Antibody Fv edits against a DUF6894 domain-containing protein

Target, from the Rhizobium/Agrobacterium group: MPHFYFHLATNGVVERDAEGIAFDTLEAAKLDAESSLFEMASEALARGKKPDVRSIDITDSAGTILAKVVLDQAG

Starting Fv, numbered sequentially along each chain: VH: EVQLVESGGGLVKPGGSLRLSCAASGFTFGIREMNWVRQAPGKGLEWVGRIDSKSYGSPTDYAAPVKGRFTISRDDSKNTLYLQMNSLKSEDTAVYYCTTPMYDMFRKEYESYWGQGTLVTVSS VL: QSVLTQPPSVSGAPGQRVTISCTGSSSNIGGGFNVYWYQQLPGTAPKLIIYGDKPGSSGVPDRFSASKSGPSASLAITGLQAEDEADYYCQSTDLSLGNGEVFGTGTKVTVL

A model of the two together, with the target as the first chain:
Amino acid sequence: MPHFYFHLATNGVVERDAEGIAFDTLEAAKLDAESSLFEMASEALARGKKPDVRSIDITDSAGTILAKVVLDQAG
Amino acid sequence: EVQLVESGGGLVKPGGSLRLSCAASGFTFGIREMNWVRQAPGKGLEWVGRIDSKSYGSPTDYAAPVKGRFTISRDDSKNTLYLQMNSLKSEDTAVYYCTTPMYDMFRKEYESYWGQGTLVTVSS
Amino acid sequence: QSVLTQPPSVSGAPGQRVTISCTGSSSNIGGGFNVYWYQQLPGTAPKLIIYGDKPGSSGVPDRFSASKSGPSASLAITGLQAEDEADYYCQSTDLSLGNGEVFGTGTKVTVL
């Protein structure tokens, strides 16, 4: 199974993923990234905060961007 | 691995000051809300205060018993959280923990990371 | 001045079920905020065992579960084991404190 790397972007800061995680397909990785963004945003809202997470860049081990998953278009 | 290590605790007289540090590693410190929580010997947990991430403007919030006496700050370039404690009172005697809540997107689990704590004793 | 009220202690024999209540107000749990549940073993830092009504996290056994209704929350431990003997705390955000946090008063669980 290929490894995908999830780099989390917030307002002005990116948290890079050095470990990666295996998925059968890029589409499976994209769905997992969407779920993660939703959970992080929901947690912020549950604590009375506006979410600051924006997107996850999904890359291969070389850092090539394979997809970008975005939380919310409505700014 | 996520690590939080508090330091700077010790014995101080009433009215004195002390500065605690919390060294963070294993995660991106600058995007995290950081909290101080204390526990007096044999007592329960008491929230002391919080400083949020720089993306929110690093706002601080304090519990009423410490407001005006304690100041929370952060240095994102050093991955370090601070608690400046002034005008210390005997009721401030406690183990002080730094802690951060976060969602672990690899394990798909909510976590709350805590340091080991540092003891502050306010006594004559 | 906000506080979440818990019973000071509960006890049960091995294999039994115990519950720990956490009573808040409309400014915290009753306002829809999720409840954190912590286990603190003697001499250690607290550990998050449940957030909201979700299954246990960080390898927490399925015998731990939580629920909330209105301003109150409850932690249940089924199949009680000696290793569950610890102090337990709830936590919630509280709007009356400018979105500060409040902990419960704490409950000692004793395994008989």

All structures and binding outcomes here are predictions from modelling, not measurements.

Mutant 1. The starting Fv is the reference. The heavy chain takes serine in place of Arg32 and Asp52, which salt-bridge target Glu15 and Lys49 respectively, and phenylalanine in place of Tyr103, which packs against target Ser36, Glu39 and Met40. Predicted effect on binding: about none. Both bridges go and Phe103 keeps the packing, so neither bridge nor the hydroxyl seems essential.

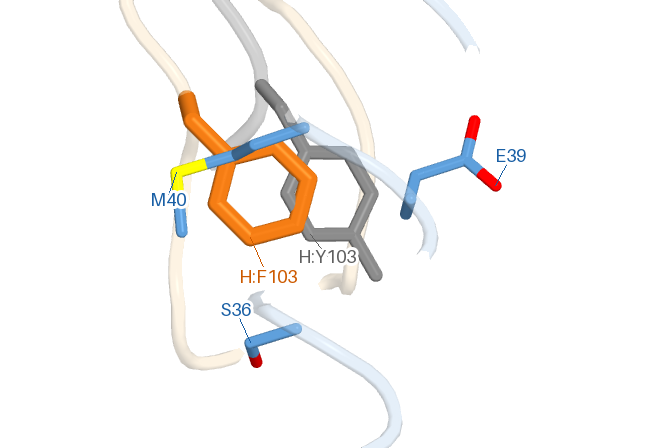
Phenylalanine in place of heavy-chain Tyr103 by target Ser36, Glu39 and Met40, with the old side chain gray, the new orange and the target blue. These views use one predicted model apiece and draw its polar contacts as dashes; the text follows the consensus of the predictions, so the two can differ.

Mutant 2. Glutamine goes in place of heavy-chain Asp52, glutamate in place of heavy-chain Ser55 and histidine in place of light-chain Glu101. The originals bind target Lys49, Asp52 and Arg47, respectively. Predicted affinity shows a large loss. No reliable pose emerges; removing two acids from basic partners while adding one near an aspartate may be responsible.

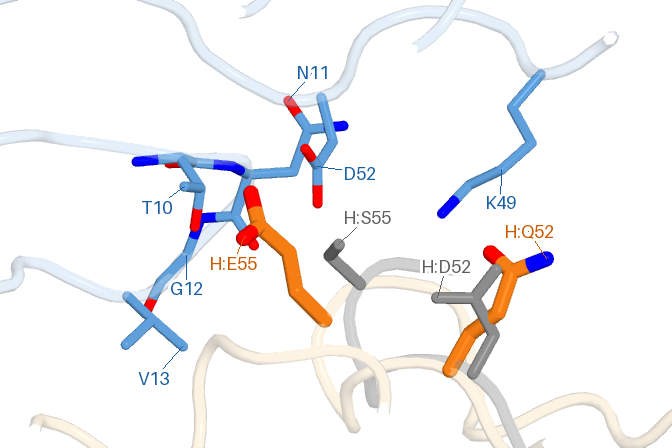
Heavy-chain Gln52 and Glu55, overlaid on the reference pose, near target Asn11, Lys49 and Asp52.

Mutant 3. The heavy chain takes leucine in place of Ile31 (against target Thr10, Val13 and Glu15), histidine in place of Tyr56 (against target Lys49, Lys50 and Asp52) and glutamate in place of Tyr103. Following these edits, the target is expected to be bound worse than by the reference. Leu31 and His56 reach fewer residues. Glu103 makes no lasting contact, perhaps repelled by target Glu39.

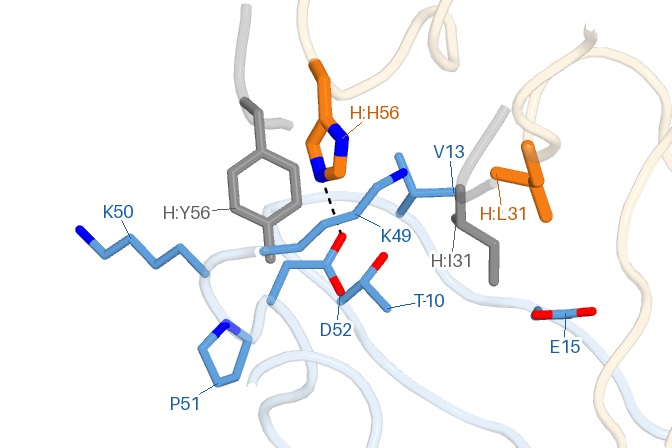
Heavy-chain Leu31 and His56 with target Val13, Glu15, Lys50 and Asp52.

Mutant 4. The heavy chain takes glutamate in place of Thr28 and alanine in place of Ser55, which hydrogen-bond to target Glu15 and Asp52 respectively. The mutant probably binds worse, by prediction. Glu28 packs against target Val13 and Glu15, and Ala55 against target Asn11. Lost hydrogen bonds, including one from heavy-chain Tyr56, may be the cost in this setting.

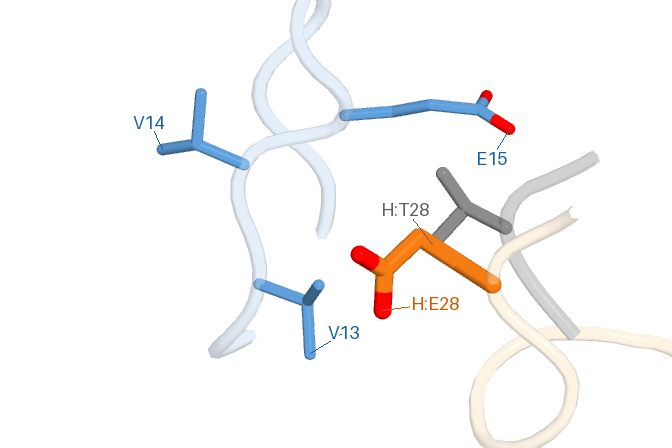
Heavy-chain Glu28 beside target Val13, Val14 and Glu15.

Mutant 5. The heavy chain takes asparagine in place of Arg32, the partner of target Glu15, and tryptophan in place of Glu33, which bridges target Arg47 and Lys49. Predicted effect: strongly unfavorable. The complex cannot be placed with confidence. Since mutant 1 tolerates losing Arg32, suspicion falls on trading Glu33's charge for a bulky ring.

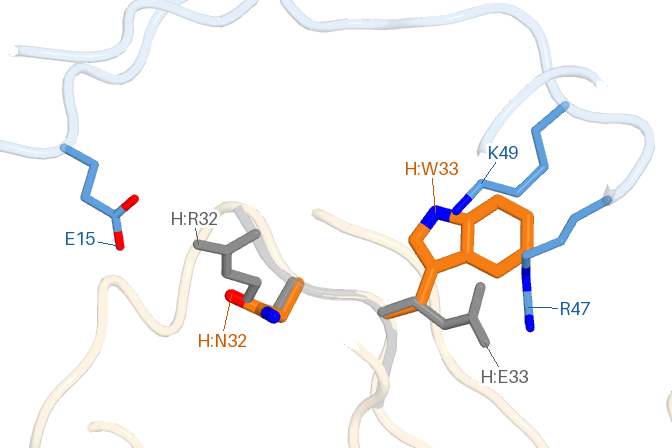
Heavy-chain Asn32 and Trp33, overlaid on the reference pose, with target Glu15, Arg47 and Lys49.

Mutant 6. Aspartate goes in place of heavy-chain Thr28, methionine in place of heavy-chain Lys54 and leucine in place of light-chain Asn99. Only Thr28 has a steady target partner, Glu15. Predicted affinity falls. Met54 reaches target Val13 and Leu99 target Gly48, but Asp28 sets an acid against target Glu15 without hydrogen bonding, which may outweigh that packing.

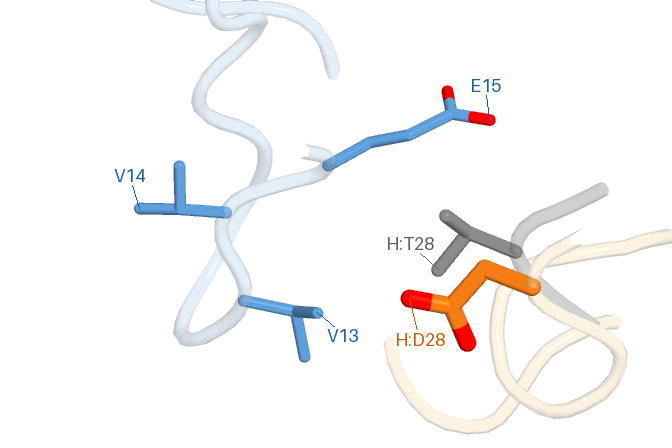
Heavy-chain Asp28 beside target Val13, Val14 and Glu15.

Mutant 7. Tryptophan goes in place of heavy-chain Ile31, tyrosine in place of heavy-chain Asp52 and arginine in place of light-chain Tyr51. The originals meet the target's Val13 strand, Lys49 and Glu43, respectively. The target is expected to be bound far worse than by the reference. The pose is uncertain; crowding by the two new rings is one possible cause.

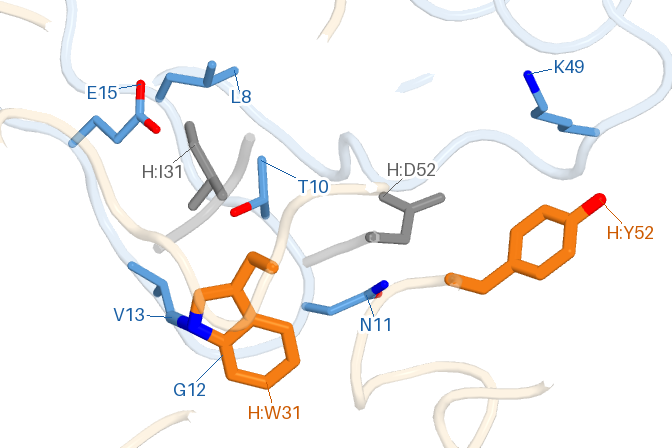
Heavy-chain Trp31 and Tyr52 with target Thr10, Val13, Glu15 and Lys49.

Mutant 8. The heavy chain takes asparagine in place of Tyr56, which hydrogen-bonds to the backbone of target Lys50 and Asp52, and leucine in place of Met105, which packs against target Phe6 and Ser36. The mutant is predicted to bind about equally. Asn56 hydrogen-bonds to target Asn11 and Asp52, apparently compensating for the ring. Leu105 only grazes its surroundings.

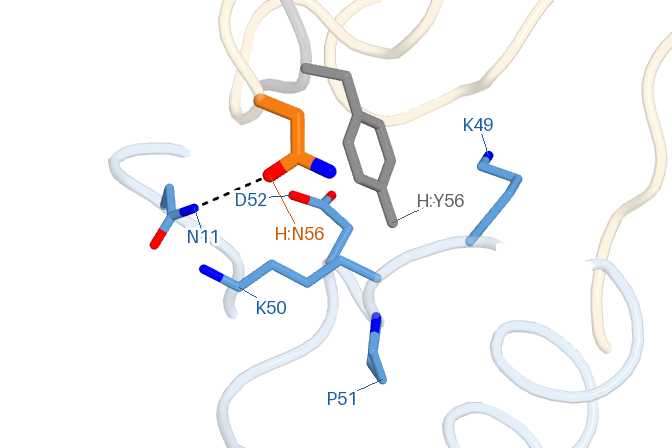
Heavy-chain Asn56 with target Asn11, Lys50 and Asp52.

Mutant 9. The heavy chain takes asparagine in place of Tyr56 on the target's Lys50 loop, and tryptophan and lysine in place of Tyr103 and Met105, which both touch target Ser36. Predicted effect: essentially neutral. Asn56 bonds to target Asn11, Trp103 preserves the aromatic packing, and Lys105 bridges target Asp17 and Glu19, perhaps offsetting its lost hydrophobic contact.

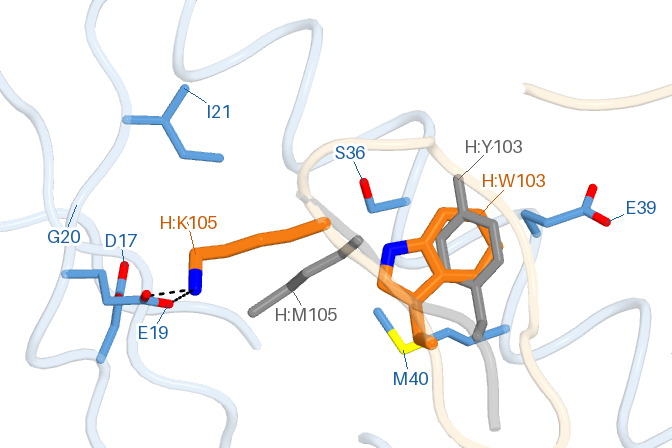
Heavy-chain Trp103 and Lys105 with target Asp17, Glu19, Ser36, Glu39 and Met40.

Mutant 10. The heavy chain takes asparagine in place of Thr28 (at target Glu15) and Phe106 (at target Asp17), and arginine in place of Tyr103 (on the target's Ser36 helix). Predicted affinity drops. No dependable pose is found, but with mutant 3 this suggests that position 103 prefers a ring to either charge.

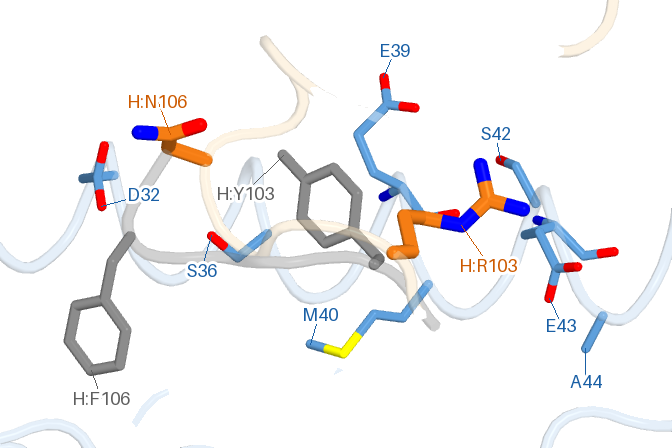
Heavy-chain Arg103 and Asn106, overlaid on the reference pose, with target Ser36, Glu39 and Met40.

Mutant 11. The heavy chain takes tyrosine in place of Thr28, at target Glu15, and arginine in place of Tyr110, which hydrogen-bonds to target Glu39 and packs against Glu43. The target is expected to be bound much more weakly. The model settles on no trustworthy pose, so contacts cannot explain the loss.

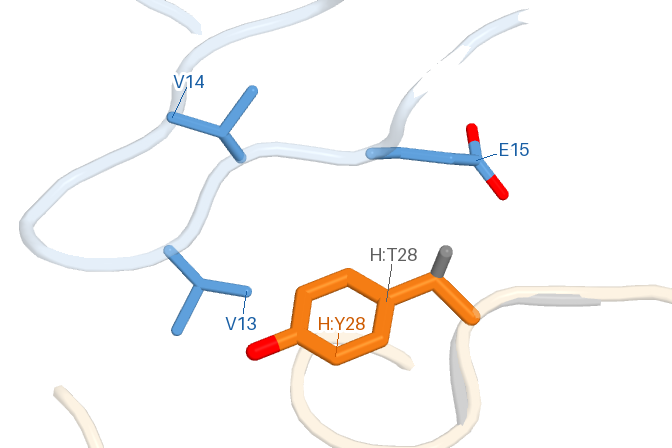
Heavy-chain Tyr28, overlaid on the reference pose, beside target Val13, Val14 and Glu15.

Mutant 12. Glutamate goes in place of heavy-chain Thr28 (at target Glu15), and lysine in place of both heavy-chain Phe106 (at target Asp17) and light-chain Phe33 (against target Ala46 and Arg47). The mutant is predicted to bind better and becomes the reference. Lys106 bridges target Glu19, Lys33 hydrogen-bonds to the target Ala46 backbone, and Glu28 merely packs against target Glu15. Glu28 also appears in mutant 4, so the lysines' polar contacts are the likelier source of the gain.

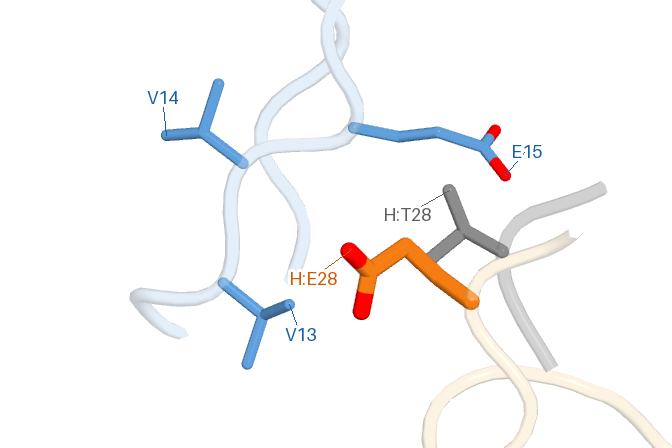
Heavy-chain Glu28 with target Val13, Val14 and Glu15.

Mutant 13. The heavy chain takes methionine in place of Ile31, now touching target Val13 and Glu15, and asparagine in place of Tyr56, on the target's Lys50 loop. Predicted effect: favorable, and both edits join the reference. Met31 spreads across target Leu8, Ala9, Thr10 and Val13. Asn56 hydrogen-bonds to target Arg54 and the Lys50 and Pro51 backbone. The earlier Asn56 mutants only tie, so methionine's flexible reach may matter, though neither edit is isolated.

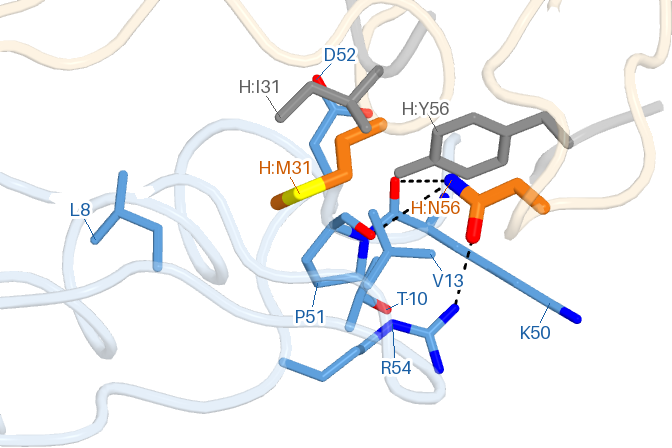
Heavy-chain Met31 and Asn56 with target Leu8, Thr10, Val13, Lys50, Pro51 and Arg54.

Mutant 14. The heavy chain takes valine in place of Gly30 (no steady contact), alanine in place of Ser55 (a backbone hydrogen bond with target Asn11) and serine in place of Pro101 (brushing target Arg47). Predicted affinity rises, and this becomes the reference. Val30 packs against target Val13 and Ala55 against target Asn11, while Ser101 has no steady partner. Heavy-chain Arg32 gains a bridge to target Asp52. That bridge and the added packing plausibly both contribute.

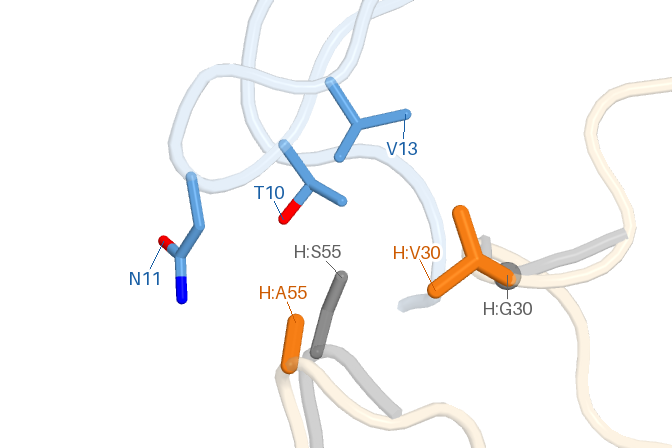
Heavy-chain Val30 and Ala55 with target Thr10, Asn11 and Val13.

Mutant 15. The heavy chain takes glutamate in place of Asp52 (bridging target Lys49), tyrosine in place of Asn56 (bonded to target Lys50 and Arg54) and arginine in place of Tyr110 (against target Glu43). The target is expected to be bound far worse than by the reference. Glu52 keeps its bridge and Arg110 forms one with target Glu43. However, the bond to target Arg54 and heavy-chain Arg32's new bridge vanish, suggesting that fit matters beyond charge pairing.

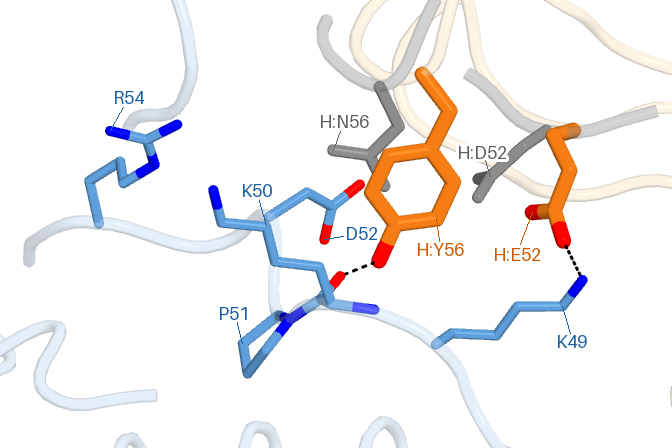
Heavy-chain Glu52 and Tyr56 with target Lys49, Lys50, Asp52 and Arg54.

Mutant 16. The heavy chain takes aspartate in place of Glu28, which packs against target Glu15 and makes a backbone hydrogen bond with it, and phenylalanine in place of Tyr110, against target Glu43. The mutant is predicted to bind far worse. Phe110 packs against target Met40 and Glu43, but Asp28 holds its charge near target Glu15, and heavy-chain Val30 loses target Val13. Repulsion is plausible, though the missing hydroxyl may also count.

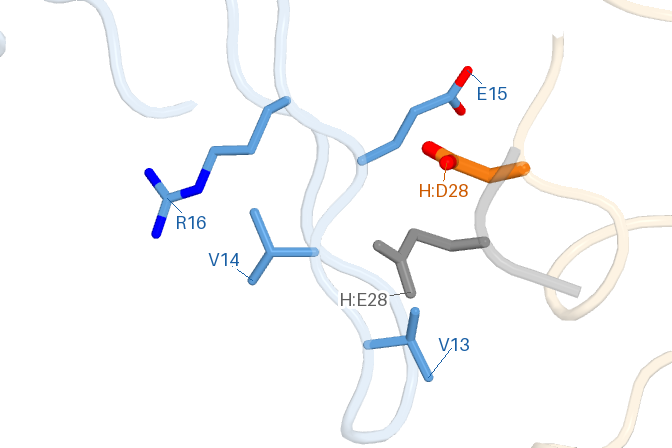
Heavy-chain Asp28 beside target Val13, Glu15 and Arg16.

Mutant 14, carrying the edits of mutants 12 and 13 as well, is the best design, with a confidently modelled interface and far better predicted binding than the start.

Final Fv: VH: EVQLVESGGGLVKPGGSLRLSCAASGFEFVMREMNWVRQAPGKGLEWVGRIDSKANGSPTDYAAPVKGRFTISRDDSKNTLYLQMNSLKSEDTAVYYCTTSMYDMKRKEYESYWGQGTLVTVSS VL: QSVLTQPPSVSGAPGQRVTISCTGSSSNIGGGKNVYWYQQLPGTAPKLIIYGDKPGSSGVPDRFSASKSGPSASLAITGLQAEDEADYYCQSTDLSLGNGEVFGTGTKVTVL

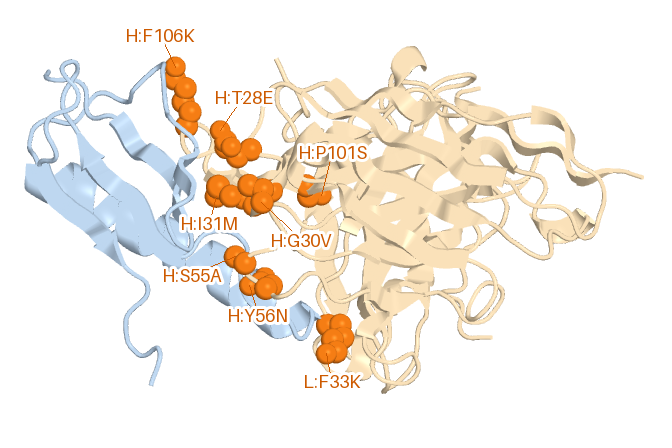
The final complex, with the target pale blue, the Fv pale orange and the changed side chains as orange spheres.

The predictions favor nonpolar heavy-chain residues at 30 and 31, valine and methionine, over the target's Ala9 to Val13 stretch, and an aromatic ring at heavy-chain 103 against target Ser36, Glu39 and Met40. Around these, the best design pairs charges: heavy-chain Glu33 with target Arg47 and Lys49, light-chain Glu101 with target Arg47, and heavy-chain Lys106 and Lys108 with target Glu19 and Asp32. Heavy-chain Asn56 and light-chain Lys33 supply hydrogen bonds to the target backbone.

In the heavy chain, the predictions argue against aspartate at 28, tryptophan at 33, anything larger than aspartate at 52, a charge at 103 and replacing Tyr110. Every mutant combines edits, so each of these preferences remains an inference.